The site on the delta subunit of bacterial ATP synthase posed a mixed chemical problem: a binder had to cover aromatic and aliphatic side chains on neighbouring helices while accommodating the polar and charged groups around them.

Target sequence: MGGVKDKNCELVAKRWALALMELAQEDDNISKEDILDDLREIAQTIDSSEELSNVINNPSVSTEEKQVVLCKLFQNSIMPIVYNFLFVLNLRKRVGIVSDIAIEFEKELNRIKNIAHINVVSAIELNDERKEDIKTKIAEKLNKDIVVEWGVDEDIIAGLIFKIDELVIDNSIKHKLEDLSKEIIKG

Starting 65-residue minibinder: DESYEKLFEKFLKAAGMSTKEFLKFAEDFAKENGYDFKTFLEFLYEFIQNNDISTAAKFFKLLAQ

Predicted starting complex, target first:
Amino acid sequence: MGGVKDKNCELVAKRWALALMELAQEDDNISKEDILDDLREIAQTIDSSEELSNVINNPSVSTEEKQVVLCKLFQNSIMPIVYNFLFVLNLRKRVGIVSDIAIEFEKELNRIKNIAHINVVSAIELNDERKEDIKTKIAEKLNKDIVVEWGVDEDIIAGLIFKIDELVIDNSIKHKLEDLSKEIIKG
Amino acid sequence: DESYEKLFEKFLKAAGMSTKEFLKFAEDFAKENGYDFKTFLEFLYEFIQNNDISTAAKFFKLLAQ
């Protein structure tokens, strides 16, 4: 497996983890927690067997031979997205860092869970400069990373140019969004 | 039997690549990693066959990065 003190290994693992997270985010039906569990299962299976670990990390064992082993062990026990990811890792000779990838994937999952999902509806369509300014103000007010969905509703009552709501209910930030909505109207 | 050629053409369109670009990538990748070129192509074709087109294209783009 990757070395404990190898900084380059950590950076490589992070890149793989972020790529897997991006793929997972494209399909709302894929559980990111289940992906993490599958990554951990792969790592634990390999680490529990000195023989398997030696095969996976042995450069004299062909990628084809490693793939046969990985298929036998995992193809029917983990999600297809994780199995396909493992296939790509094997072709890039990175199966040995799957434990480090799991660690980095968990870090990213925890970061994403703390992102606020905001819906901003305006009376007229906003240009990109204005959208970015509003997005920055919301993120600063909440002291959080955010994802914004934009909408236009010409029926918005006069005096309220913007309606800013959280897509997922979180009462802890509701008042902050209401206050910010009033601030933004002046801009 | 849907031909491998038709499946491969759909894959290339989804991946945004010409046949020439794909073969150049595969040749370079095999050389860089010490794979036999024909064997590596068979690996890629098998992967494409075992997945829907969109999934195959996404993971191929990951491989190509």

All structures and outcomes reflect a computational model's view of the interface, not laboratory measurement. Each design was made from the current lead, initially the starting minibinder. Residues belong to the binder unless identified as the target's.

## Design 1

Aspartate was put in place of Glu42, a helix 3 residue with no stable target contact. The variant was predicted to match the current lead, and the mutation was dropped. Asp42 made no lasting contact either, which probably explains the tolerance.

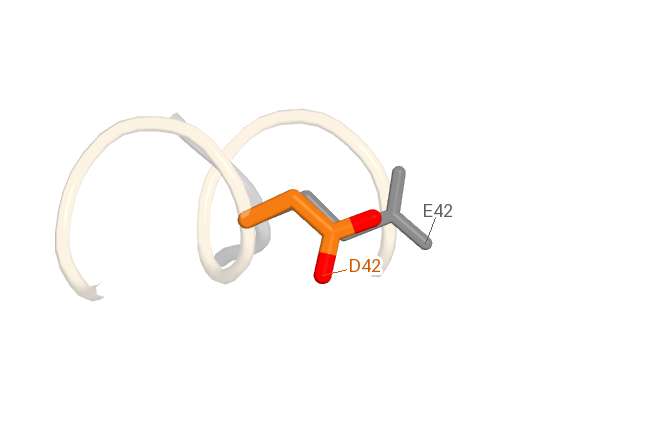
Aspartate in place of Glu42, with no target residue nearby; close-ups show old side chains in gray, new ones in orange and target residues in blue. Dashes in these pictures mark polar contacts in a single prediction; the text counts only contacts that most of the models share.

## Design 2

This design had serine in place of Thr39, leucine in place of Phe43 and isoleucine in place of Leu62. In helix 3, Thr39 had grazed target Glu64 and Phe43 had rested against it; in helix 4, Leu62 had touched target Trp16, Phe85 and Val88.

The variant was predicted to engage the target more strongly and became the current lead. Ser39 and Leu43 kept the same partner, while Ile62 met target Trp16, Ala19 and Leu23. Its branching may suit that nonpolar patch, but no mutation could be credited individually.

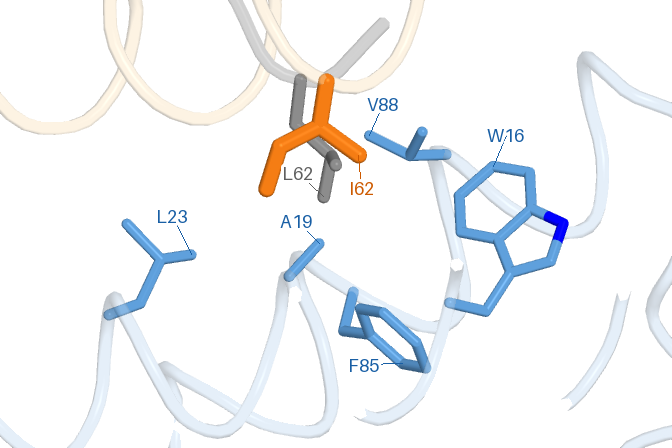
Isoleucine in place of Leu62, with target Trp16, Ala19, Leu23, Phe85 and Val88.

## Design 3

Isoleucine went in place of Tyr35, a loop residue that had contacted target Thr63, Leu91 and Lys93, hydrogen-bonding to the threonine and the leucine's backbone. The computed effect on binding was positive, and the mutation was kept. Ile35 lay against target Thr63 and Leu91, and Ser39 gained a hydrogen bond to target Glu64. A compact hydrophobe apparently suited this loop better, despite losing tyrosine's hydrogen bonds.

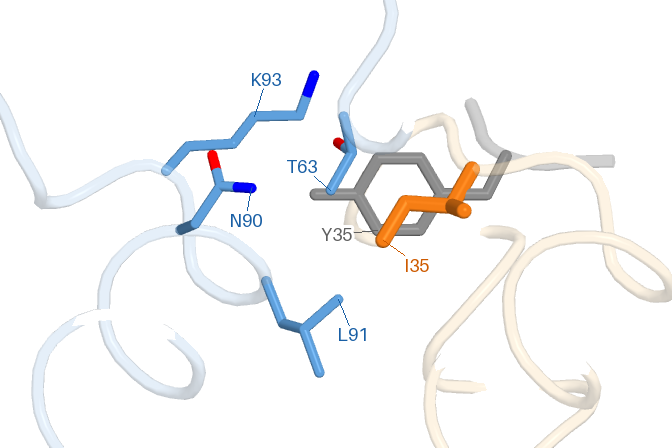
Isoleucine in place of Tyr35, with target Thr63, Asn90, Leu91 and Lys93.

## Design 4

Tyrosine was put in place of Phe29, which had contacted target Leu91 and Arg92 from helix 2. Predicted binding was much weaker, so phenylalanine stayed. Tyr29 touched target Leu91 and hydrogen-bonded to its backbone, but Ile35 and Phe40 lost that leucine, and Ile35 exchanged target Thr63 for Glu64. Accommodating the hydroxyl may have disturbed the surrounding packing.

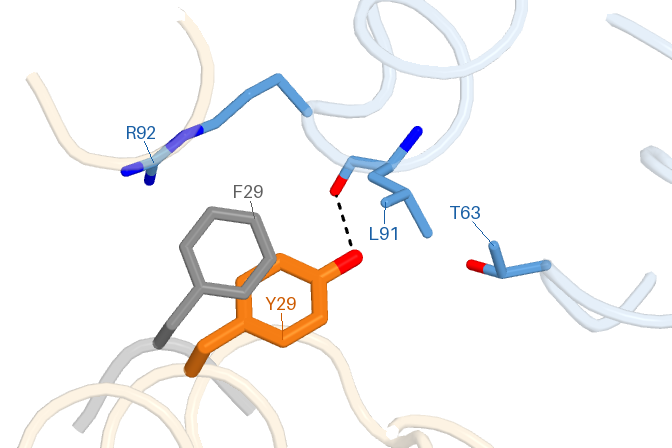
Tyrosine in place of Phe29, with target Thr63, Leu91 and Arg92.

## Design 5

The mutations were phenylalanine in place of Leu43, glycine in place of Phe47 and isoleucine in place of Leu63. Leu43 by then touched target Glu64, Gln67 and Phe87, and Phe47 touched target Asn84 and Phe87. Leu63 met target Val88 and Leu91, its backbone hydrogen-bonding to target Arg92.

Binding, as modelled, was greatly reduced, and the design was discarded. No reliable arrangement of the complex emerged. Glycine removes a packing ring and can destabilize helices, but its share of the loss was unknown.

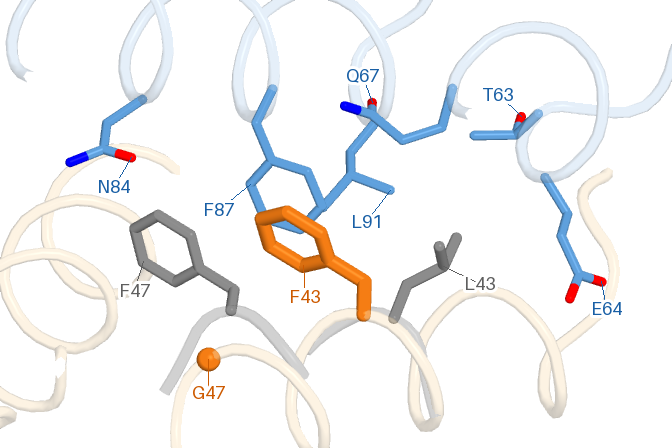
Phenylalanine in place of Leu43 and glycine in place of Phe47, overlaid on the earlier pose, with target Glu64, Gln67, Asn84 and Phe87.

## Design 6

This design had threonine in place of Phe59, glutamate in place of Ala64 and tyrosine in place of Gln65. From helix 4, Phe59 had reached target Leu23, Ile81, Asn84, Phe85 and Val88. Ala64 had brushed target Arg92, which hydrogen-bonded to the backbone of Gln65.

The current lead was predicted to remain by far the better binder. Thr59 retained only target Asn84, Glu64 of the binder had no stable partner, and Tyr65 grazed target Arg15. Losing the ring between the target's helices plausibly mattered, although it was not tested separately.

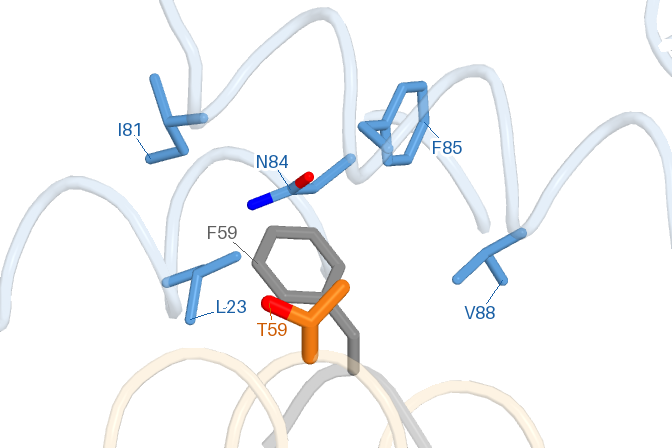
Threonine in place of Phe59, with target Leu23, Ile81, Asn84, Phe85 and Val88.

## Design 7

Methionine went in place of Asn33, whose helix 2 backbone had hydrogen-bonded to target Lys93. In the prediction, this variant engaged the target more strongly, and it became the current lead. Met33 kept that bond and added contact with target Arg92, although Ile35 lost target Leu91. The flexible, nonpolar side chain probably suited the arginine's aliphatic stem.

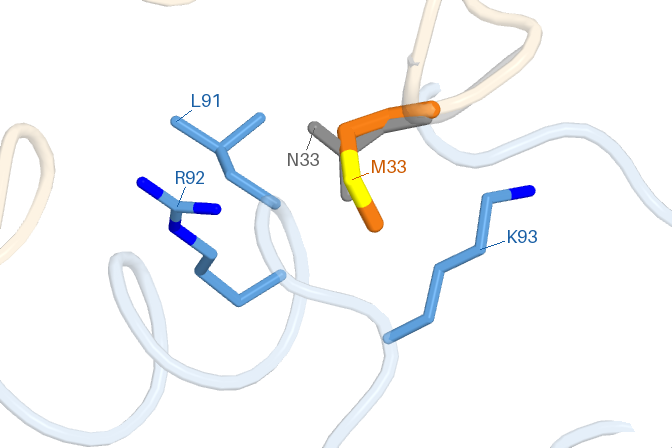
Methionine in place of Asn33, with target Leu91, Arg92 and Lys93.

## Design 8

Threonine was put in place of Ser39, which had touched and hydrogen-bonded to target Glu64. The expected effect on binding was neutral, and serine stayed. Thr39 kept the contact without the hydrogen bond, suggesting that the bond contributed little.

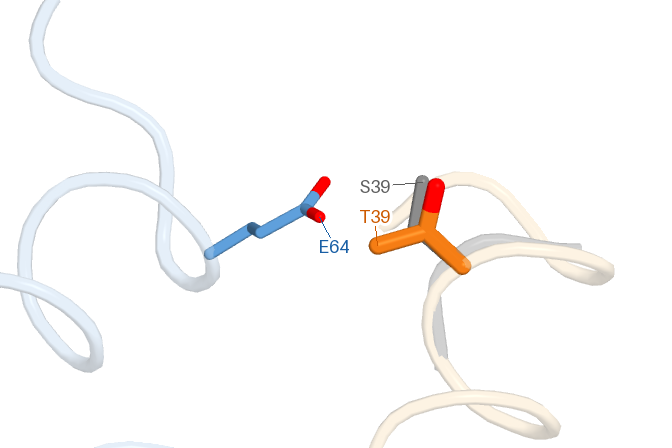
Threonine in place of Ser39, with target Glu64.

## Design 9

Lysine went in place of Ile35, which had rested on target Thr63. Computed binding was much weaker, and isoleucine stayed. Lys35 found no stable partner, and Met33 lost target Arg92 and Lys93, which instead formed salt bridges with binder Glu32 and Asp36. A charge here may have unseated the loop, at a cost the salt bridges did not repay.

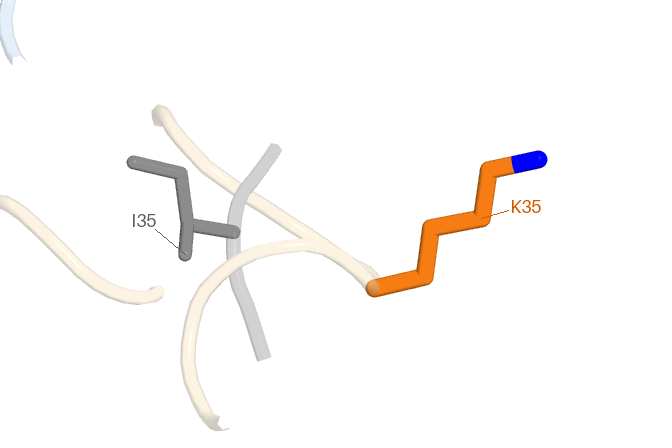
Lysine in place of Ile35, with the old binder overlaid on the new pose and no target residue nearby.

## Design 10

The mutations were methionine in place of Phe29, isoleucine in place of Phe47 and valine in place of Ile62. The old residues had respectively contacted target Leu91 and Arg92; target Asn84 and Phe87; and target Trp16, Ala19 and Leu23.

Predicted binding was sharply reduced, and the current lead stood. The variant could not be placed reliably. Shrinking three separate hydrophobic contacts together may have removed too much packing.

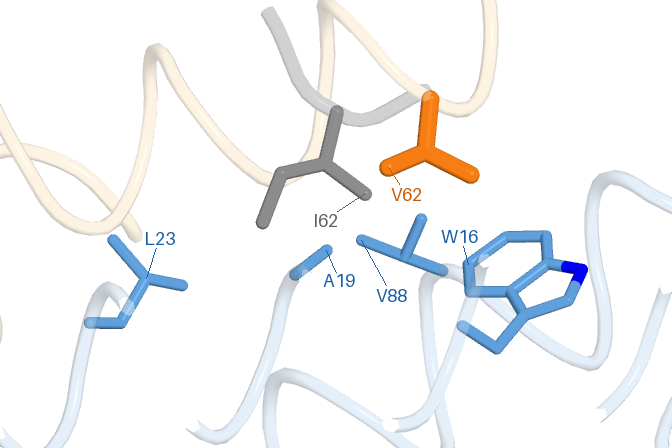
Valine in place of Ile62, with target Trp16, Ala19, Leu23 and Val88.

## Design 11

This design had phenylalanine in place of Leu43, valine in place of Asn51 and leucine in place of Ile62. Asn51 had hydrogen-bonded from a loop to target Asn84. Leu43 had touched target Glu64, Gln67 and Phe87, and Ile62 the patch around target Trp16.

The current lead was expected to bind far better and was retained. Without a dependable model of the complex, the cause remained unclear. Two mutations restored starting residues, while valine could not supply asparagine's side-chain hydrogen bond.

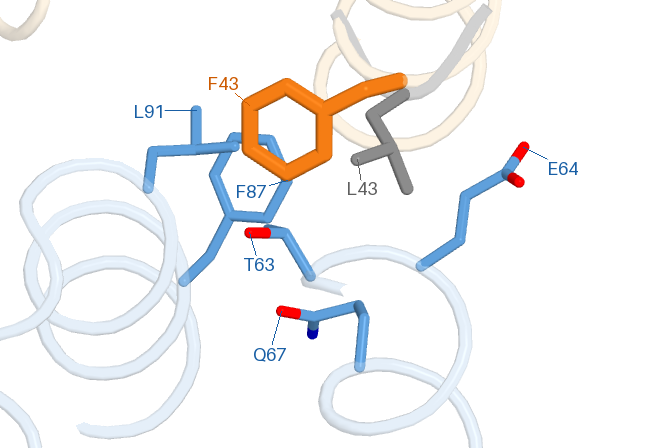
Phenylalanine in place of Leu43, overlaid on the earlier pose, with target Glu64, Gln67 and Phe87.

## Design 12

Asparagine went in place of Ser39, the hydrogen-bond partner of target Glu64. The variant was modelled as engaging the target about as strongly as the current lead, which stayed. Asn39 also formed the bond, suggesting that several small polar residues fit here.

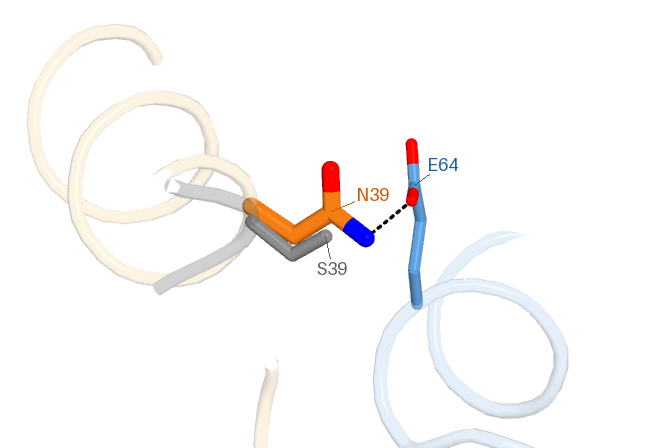
Asparagine in place of Ser39, with target Glu64.

## Design 13

Tryptophan was put in place of Phe47, which had contacted target Asn84 and Phe87 from helix 3. The predicted effect on binding was negative, and phenylalanine stayed. Trp47 kept both contacts and hydrogen-bonded to target Asn84, while Leu44 gained contact with target Phe87. These additions did not explain the loss.

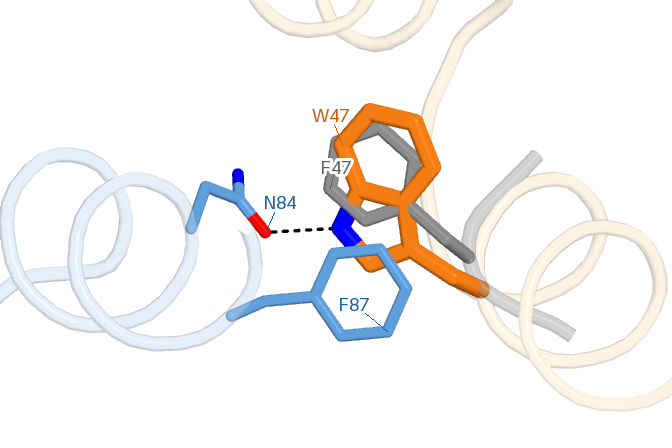
Tryptophan in place of Phe47, with target Asn84 and Phe87.

## Design 14

The mutations were proline in place of Glu2, methionine in place of Leu44 and lysine in place of Ala64. Glu2, in helix 1, had lacked a stable partner; Leu44 and Ala64 had skimmed target Phe87 and Arg92, respectively.

Computed binding was about the same, and none was kept. Pro2 remained unengaged, Met44 settled against target Phe87, and the Lys64 backbone hydrogen-bonded to target Arg92. Asp36 approached the like-charged target Glu64, possibly offsetting any gain.

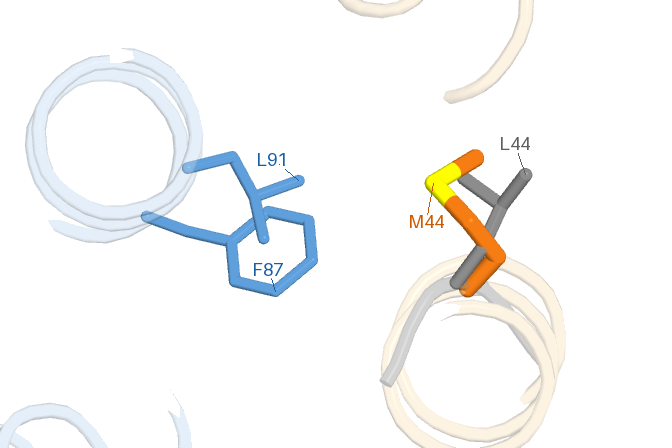
Methionine in place of Leu44, with target Phe87 and Leu91.

## Design 15

Methionine in place of Leu44, the helix 3 residue that had skimmed target Phe87, was next tested alone. Binding, as predicted, was essentially unchanged, and leucine stayed. Met44 contacted target Phe87 and Ile35 regained target Leu91, but this extra packing apparently added little.

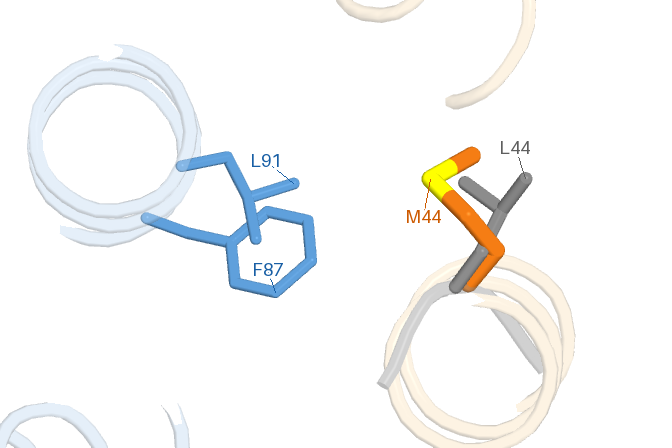
Methionine in place of Leu44 as a single mutation, with target Phe87 and Leu91.

## Design 16

This design had alanine in place of Glu42, tyrosine in place of Phe47 and valine in place of Leu63. Glu42 had lacked a stable partner, Phe47 had touched target Asn84 and Phe87, and Leu63 had engaged target Val88, Leu91 and Arg92.

The current lead was predicted to remain much the better binder. No trustworthy binding geometry was obtained. Since position 42 made no lasting contact, the added hydroxyl or the shortened side chain at 63 seemed likelier causes.

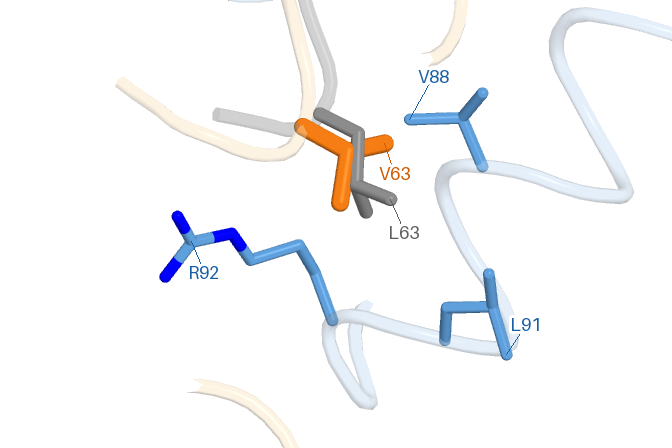
Valine in place of Leu63, overlaid on the earlier pose, with target Val88, Leu91 and Arg92.

## Design 17

The mutations were asparagine in place of Met33, tyrosine in place of Phe47 and lysine in place of Gln65. Met33 had engaged target Arg92 and Lys93, Phe47 had touched target Asn84 and Phe87, and the terminal Gln65 had grazed target Arg92.

The variant was predicted to engage the target far less strongly and was discarded. Asn33 lost target Arg92, while Tyr47 and Lys65 kept their predecessors' contacts. Reversing design 7 probably contributed, although tyrosine, also present in design 16, remained suspect.

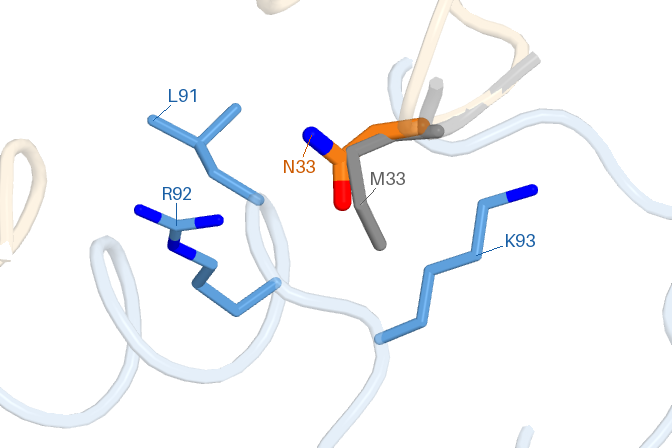
Asparagine in place of Met33, with target Leu91, Arg92 and Lys93.

## Design 18

Phenylalanine went in place of Leu63, which had touched target Val88 and Leu91 from helix 4 and made a backbone hydrogen bond to target Arg92. The modelled effect on binding was strongly negative, and leucine stayed. Phe63 kept these interactions and also lay against target Arg92, so the contacts offered no explanation; the ring may have been too bulky.

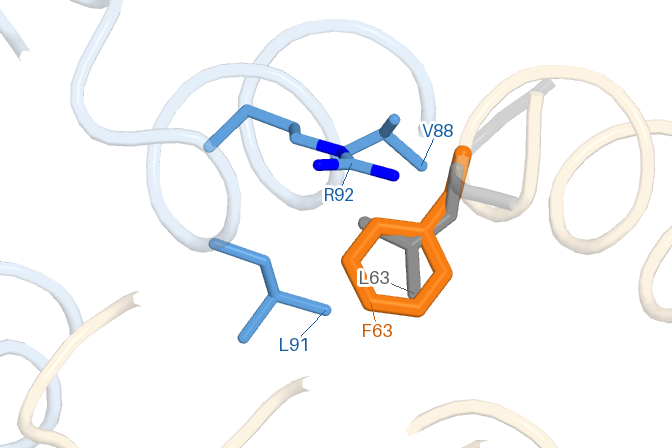
Phenylalanine in place of Leu63, with target Val88, Leu91 and Arg92.

## The final interface

Design 7 was the best overall, with far better predicted binding than the start. It carried five new residues: Met33, Ile35, Ser39, Leu43 and Ile62.

Final sequence: DESYEKLFEKFLKAAGMSTKEFLKFAEDFAKEMGIDFKSFLELLYEFIQNNDISTAAKFFKILAQ

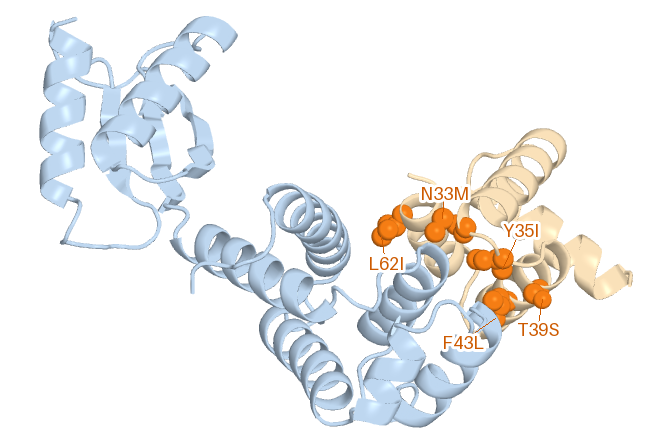
The final complex, with the target pale blue, the binder pale orange and side chains differing from the start as orange spheres.

The predictions favored closely fitted nonpolar side chains over additional hydrogen bonds. Phe29, Met33, Phe40 and Leu63 surrounded target Leu91 and Arg92; Leu43 and Phe47 covered target Phe87; and Phe59 and Ile62 spanned the patch around target Trp16, Leu23 and Phe85. Asn51 hydrogen-bonded to target Asn84 and Lys58 paired with target Glu26, although neither was tested alone.

Single mutations supported phenylalanine at 29 and 47, methionine at 33, a compact hydrophobe at 35 and leucine at 63, while position 39 accepted serine, threonine or asparagine. The predictions disfavored a ring hydroxyl at 29, lysine at 35 and greater bulk at 47 or 63. They also argued against shrinking Phe47 or Phe59, though only through combined mutations.